The target is a ribosome-associated protein from Peptococcaceae.

Target sequence: MTEKIRVPFRVKVQSEIRLDQFLKWANVSGSGGQSKMMIQSGMVKVNHVVETRRGKMLKDNDLVEVEGAGSFLVCQEV

Starting binder, the first reference: SAEEELELIEEMLEMLQRMQQKRAQKFMKQLQDLEAELAAASSSSERAKLKFRKRMARIDSNKISRQFMDMLNLLQAMEEAAEAALQ

A model of the two together, with the target as the first chain:
């Protein structure tokens, strides 16, 4: 009935990262091809907006949501 | 000890992440198969059955995914606490 506030899983990245690379780095997908299919199929949102460009560059604190897999927060290390 | 706890937490995190990855892959395949069947369906009865299966698959996957994410977030909080104890 009342939904719990969901905390995204924090994923540390060392540098700028593409969305397709991030899904692999975060263990959401097992390959670049799986990342591509997830993204281009509309299963991925960045900051609550569906993103179909696999080369989208992610910024610190971007929220990546993947249907059926969960929510992941980009934590860029400086 | 905090070192032993951290090692166990890291192992559990890795295991849960692999399980979630495999589940996400199976879910993606399931949706792709249902979409193909829906595109090939010739009767409204068959289409309605397939749309219902697709909706139920999404509901089930989202429910399980939330459970996995709750566990991953808890383990991540425990990892941070164990790391702080080692400082």
């Amino acid at each position: 009935m009342t939904e719990k506030i969901r905390v995204p899983f924090r994923v540390k990245v060392q540098s700028e990262i593409r969305l397709d690379q991030f899904l692999k780095w975060a263990n959401v997908s097992g390959s670049g091809g799986q990342s591509k299919m997830m993204i281009q199929s509309g299963m991925v949102k960045v900051n609550h907006v569906v993103e179909t460009r696999r080369g989208k560059m992610l910024k610190d604190n971007d929220l990546v949501e993947v249907e059926g897999a969960g929510s992941f927060l980009v934590c860029q290390e400086v | 000890s905090a070192e032993e706890e951290l090692e166990l937490i890291e192992e559990m995190l890795e295991m849960l992440q692999r399980m979630q990855q495999k589940r996400a892959q199976k879910f993606m395949k399931q949706l792709q198969d249902l979409e193909a069947e829906l595109a090939a369906a010739s009767s409204s009865s068959e289409r309605a059955k397939l749309k219902f299966r697709k909706r139920m698959a999404r509901i089930d996957s989202n429910k399980i995914s939330r459970q996995f994410m709750d566990m991953l977030n808890l383990l991540q909080a425990m990892e941070e606490a164990a790391e702080a104890a080692l400082q």

Every structure and binding outcome here is predicted by computation, and none is measured.

## Candidate 1

What happens with isoleucine in place of the binder's Gln25, which rests against target Gln34, and arginine in place of Ser61, which grazes target Gly68?

Result: The candidate comes out far behind in the prediction, with no reliable binding position. Arginine may be too bulky beside Gly68, or isoleucine ill-suited to a polar neighbour.

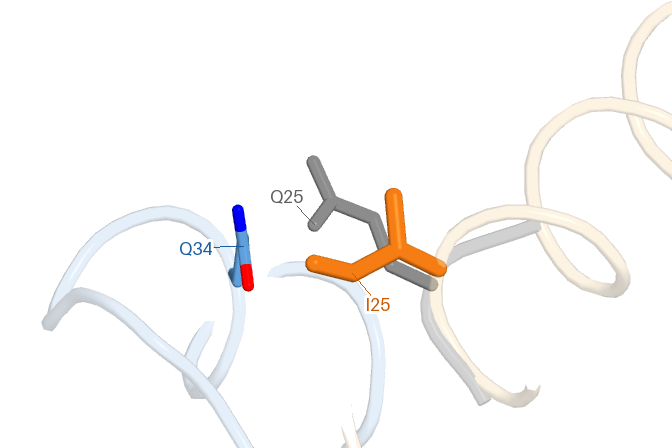
Isoleucine in place of Gln25 near Gln34, with the old side chain gray, the new one orange and target residues blue. Each close-up shows one of several predicted models, with close polar atoms joined by dashes; the text goes by what most predictions agree on, which may be fewer bonds.

## Candidate 2

How does the binder fare with phenylalanine in place of Gln17, isoleucine in place of Gln21 and leucine in place of Ala24? Gln21 hydrogen-bonds to the backbone of target Asn27 and Ser29; the others touch the target only lightly.

Result: It scores far below the reference and cannot be placed confidently. Isoleucine's side chain cannot hydrogen-bond, and the other changes may crowd the interface.

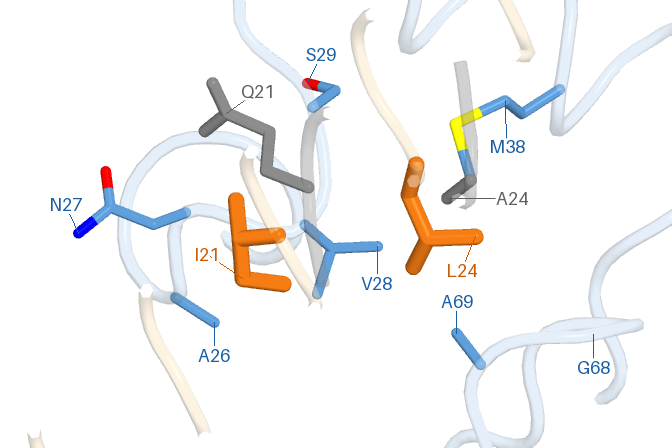
Isoleucine at 21 and leucine at 24, with target Asn27, Ser29 and Ala69.

## Candidate 3

What about alanine in place of Arg66, glutamine in place of Met69 and valine in place of Asn73? Arg66 lies against target Arg6, Met69 against target Phe9, Gly70 and Phe72, and Asn73 bonds to target Val7's backbone.

Result: This design is predicted to bind more tightly and becomes the reference. Gln69 hydrogen-bonds to the backbone of target Val7 and Ser71, while Val73 meets Val7 and Phe9. Those contacts may help, as may removing a positive charge beside Arg6.

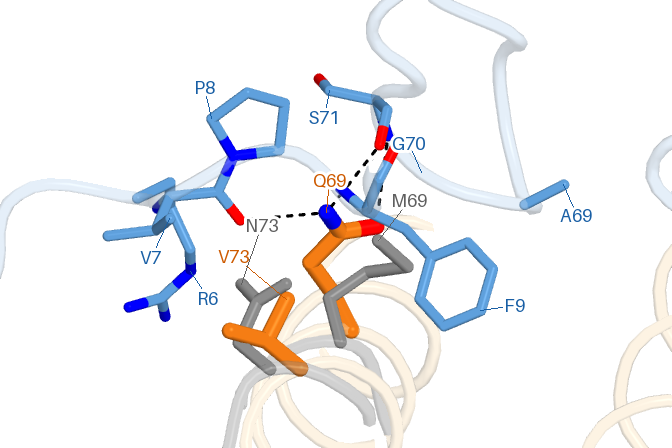
Glutamine at 69 and valine at 73, with target Val7, Phe9 and Ser71.

## Candidate 4

Does it matter if lysine stands in place of Arg18, which has no lasting target contact, and threonine in place of Asn62, which brushes target Glu67 and Gly68?

Result: The pair scores above the reference and is kept. Neither new residue touches the target consistently, so contacts do not explain the gain.

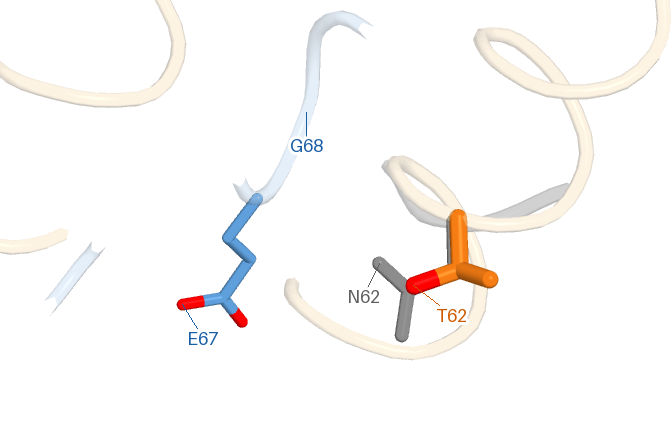
Threonine in place of Asn62 near target Glu67 and Gly68.

## Candidate 5

What follows from arginine in place of Leu13 and phenylalanine in place of Gln76? Both old residues touch target Phe9, and Gln76 also hydrogen-bonds to target Arg10's backbone.

Result: Predicted binding is much weaker. The binder shifts, Phe76 meets target Val7 instead, and Arg13 sits near Arg10. Charge repulsion and the lost hydrogen bond are plausible causes.

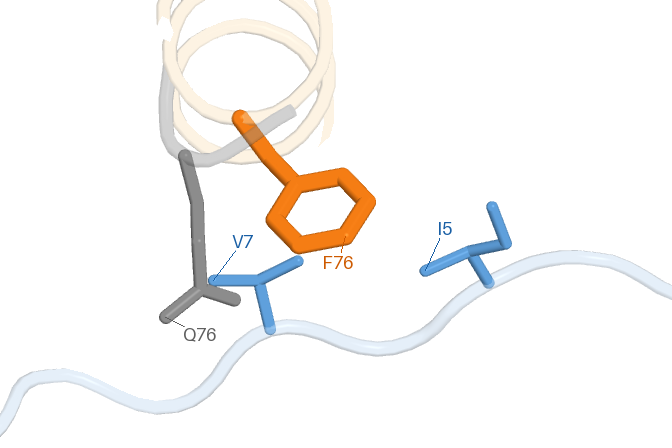
Phenylalanine in place of Gln76, with target Ile5 and Val7.

## Candidate 6

What of glutamate in place of Gln17, tyrosine in place of Gln21 and arginine in place of Asp70? On the target, Gln17 skims Phe9 and Asn27, Gln21 bonds to the Asn27 and Ser29 backbone, and Asp70 forms salt bridges with Lys4 and Arg6.

Result: The prediction puts it far behind, without a dependable binding position. Arg70 probably turns attraction into repulsion, and Tyr21 may not fit.

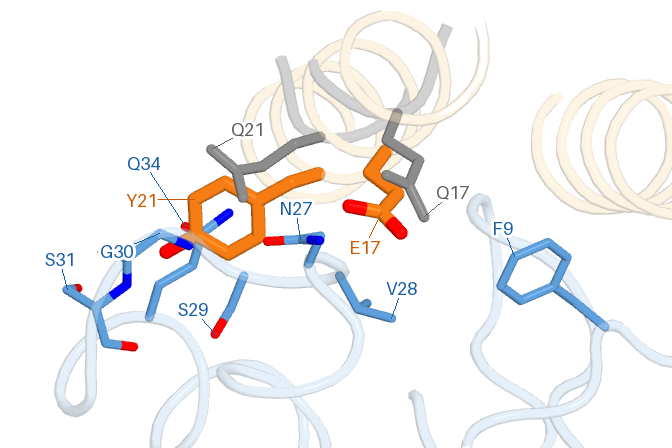
Tyrosine at 21 and glutamate at 17, with target Phe9, Asn27 and Ser29.

## Candidate 7

What comes of glycine in place of Arg23, which hydrogen-bonds to target Gly68's backbone, and tyrosine in place of Phe27, which lies against target Met43, Glu67 and Gly68?

Result: The score falls far below the reference. The binder moves, Gly23 loses contact and Tyr27 retains only Gly68. Glycine may also loosen the helix, and the added hydroxyl may suit Met43 poorly.

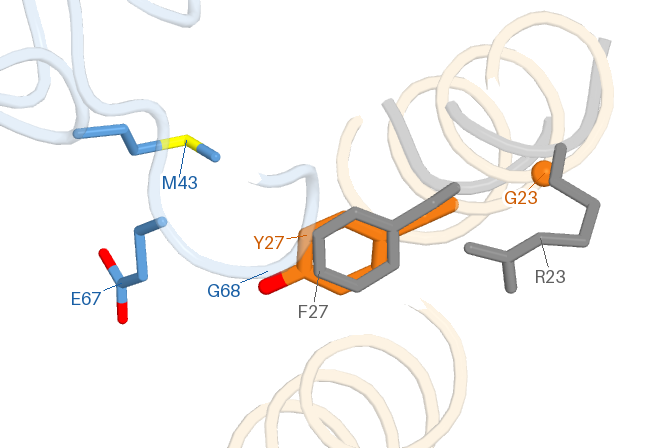
Tyrosine at 27 and glycine at 23, with target Met43, Glu67 and Gly68.

## Candidate 8

What is the effect of asparagine in place of Gln20, which bonds to target Ala69's backbone, and phenylalanine in place of Met28, which touches target Gln34, Met37, Met38 and Met43?

Result: This one comes out ahead in the prediction, and both changes carry forward. The binder repositions, with Asn20 keeping the bond and reaching target Phe9. Phe28 contacts the same methionines plus target Val66 and Ala69, so the ring may fill this hydrophobic patch better.

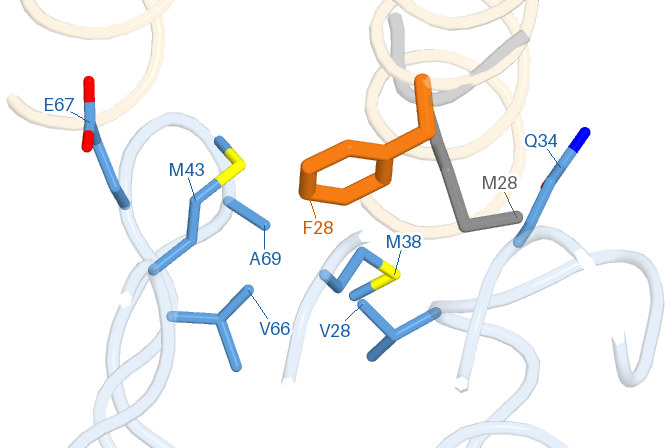
Phenylalanine in place of Met28, with target Met38, Met43, Val66 and Ala69.

## Candidate 9

How about lysine in place of Arg23, bonded to target Gly68's backbone, and isoleucine in place of Ala66, which has no persistent contact here?

Result: The candidate is predicted to bind far more weakly. Lys23 keeps the bond and Ile66 finds no steady partner. Contacts rearrange elsewhere, but offer no clear explanation.

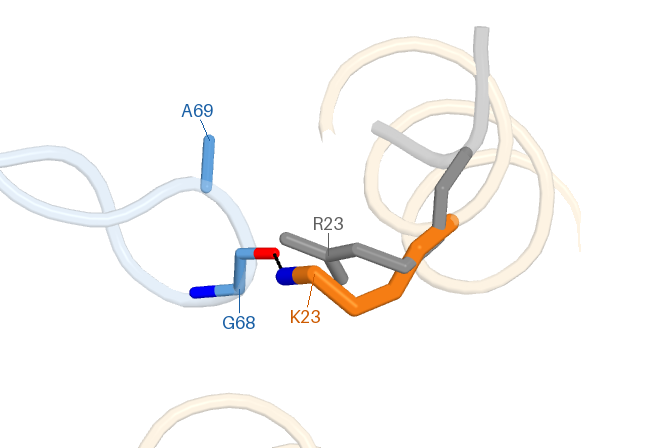
Lysine in place of Arg23, with target Gly68 and Ala69.

## Candidate 10

What happens with lysine in place of Arg23, leucine in place of Ala24 and tyrosine in place of Phe28? These positions meet target Gly68, Ala69 and the methionine patch, respectively.

Result: It scores far below the reference. In a shifted arrangement, Leu24 still touches Ala69, but Lys23 and Tyr28 lose their contacts. Leucine's bulk may displace the helix, or the patch may disfavor a hydroxyl.

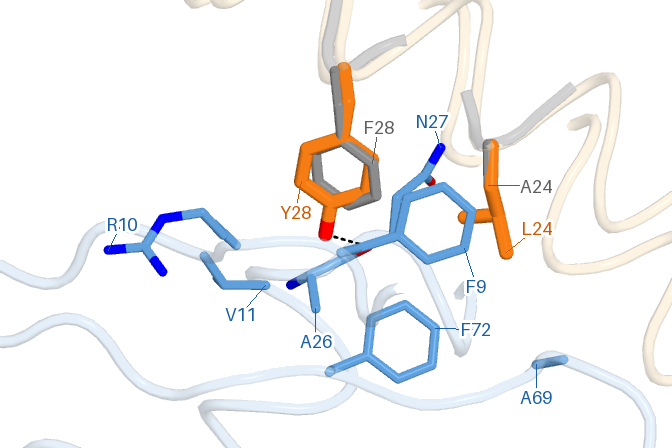
Tyrosine at 28 and leucine at 24, with target Phe9, Asn27 and Ala69.

## Candidate 11

Is anything altered by isoleucine in place of Leu13 and leucine in place of Ala57, neither currently in steady contact with the target?

Result: The prediction is about level, so the reference stays. Both new side chains also lack lasting contacts, which probably explains the tolerance.

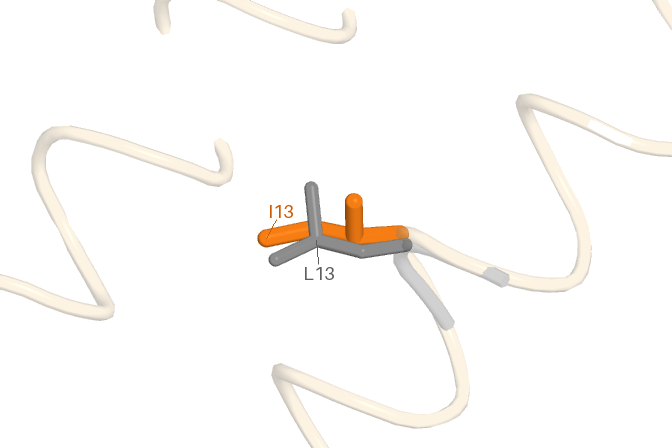
Isoleucine in place of Leu13, with no target residue close enough to draw.

## Candidate 12

What about methionine in place of Gln17, phenylalanine in place of Leu31 and glutamate in place of Arg58? Gln17 touches target Phe9, Leu31 touches target Met43, and Arg58 forms a salt bridge with target Glu67.

Result: The design lands far behind in the prediction. Met17 and Phe31 keep those contacts, and Phe31 adds target Met37. Glu58 now faces a like charge, making repulsion the likeliest cause.

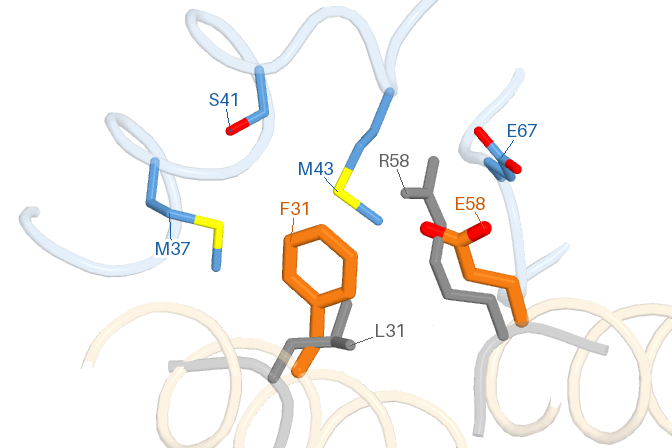
Phenylalanine at 31 and glutamate at 58, with target Met37, Met43 and Glu67.

## Candidate 13

What follows from lysine in place of Ala24, aspartate in place of Phe27 and valine in place of Ser65? On the target, Ala24 touches Ala69, Phe27 touches Met43 and Gly68, and Ser65 bonds to Gly70's backbone.

Result: Predicted binding weakens sharply, and no convincing complex emerges. Charges replace nonpolar contacts and serine's hydroxyl disappears; any of these could be responsible.

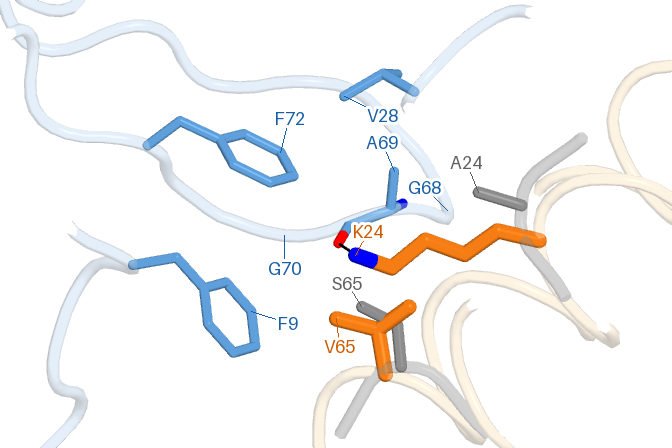
Lysine at 24 and valine at 65, with target Gly68, Ala69 and Gly70.

## Candidate 14

How does the binder fare with serine in place of Gln25 and glycine in place of Ser61? The old residues hydrogen-bond to the backbone of target Asn27 and Gly68, respectively.

Result: It scores above the reference and replaces it. Ser25 hydrogen-bonds to target Gln34, while Gly61 only grazes Gly68. The smaller residues may let the helices settle better, as the binder shifts and its Leu13 regains target Phe9.

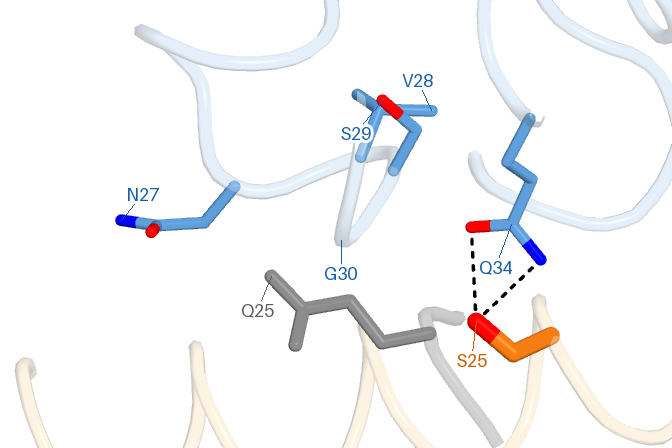
Serine in place of Gln25, with target Asn27, Ser29 and Gln34.

## Candidate 15

What comes of asparagine in place of Gln21, bonded to target Ser29's backbone, and isoleucine in place of Val73, nestled against target Val7 and Phe9?

Result: The candidate is predicted to bind much more weakly. Asn21 bonds to target Ala26's backbone instead, Ile73 makes only glancing contact, and the displaced binder loses Ser25's bond to target Gln34. Side-chain length may matter at either position.

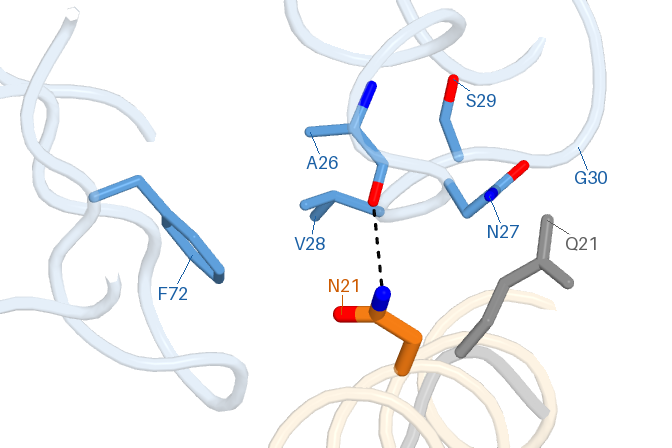
Asparagine in place of Gln21, with target Ala26, Asn27 and Ser29.

## Candidate 16

What of methionine in place of Gln32, which brushes target Met37, and aspartate in place of Glu80, which forms a salt bridge with target Arg10?

Result: It scores about even, leaving the reference unchanged. Met32 reaches target Ser41 with no evident benefit, and Asp80 keeps the salt bridge, suggesting either acid serves.

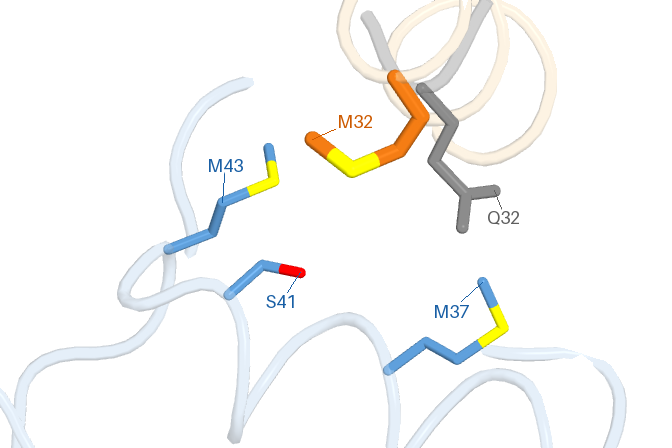
Methionine in place of Gln32, with target Met37, Ser41 and Met43.

## What the predictions favor

The best design is candidate 14, which combines the changes of candidates 3, 4, 8 and 14 and is predicted to bind far more tightly than the start.

Final sequence: SAEEELELIEEMLEMLQKMNQKRASKFFKQLQDLEAELAAASSSSERAKLKFRKRMARIDGTKISAQFQDMLVLLQAMEEAAEAALQ

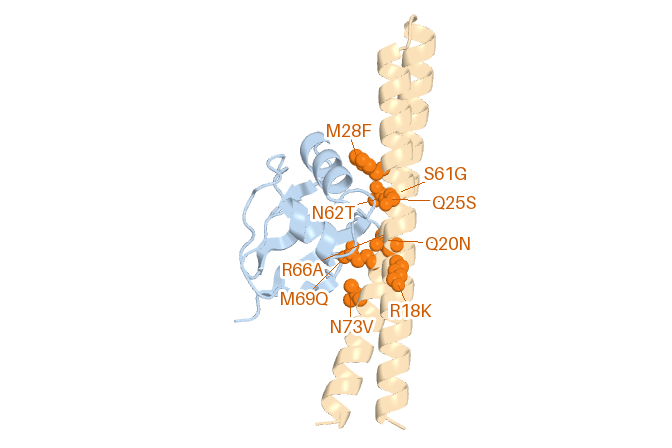
The final complex, target pale blue and binder pale orange, with side chains that differ from the start as orange spheres.

Changes always came in groups, so individual preferences are inferred. The predictions favor hydrophobic side chains in two places: binder Phe27 and Phe28 on the target's methionine patch, and Leu13, Leu72 and Val73 around target Phe9. Polar residues at binder positions 20, 21, 23, 65, 69 and 76 hydrogen-bond to exposed target backbone. Small residues appear to suit 24, 25 and 61.

Charges are best matched, with binder Arg58 facing target Glu67, and acids at 70 and 80 facing target Arg6 and Arg10. The predictions argue against like charges at these sites, bulk at 24 or 61, tyrosine or charge on the methionine patch, and replacing the binder's Gln21 or Arg23.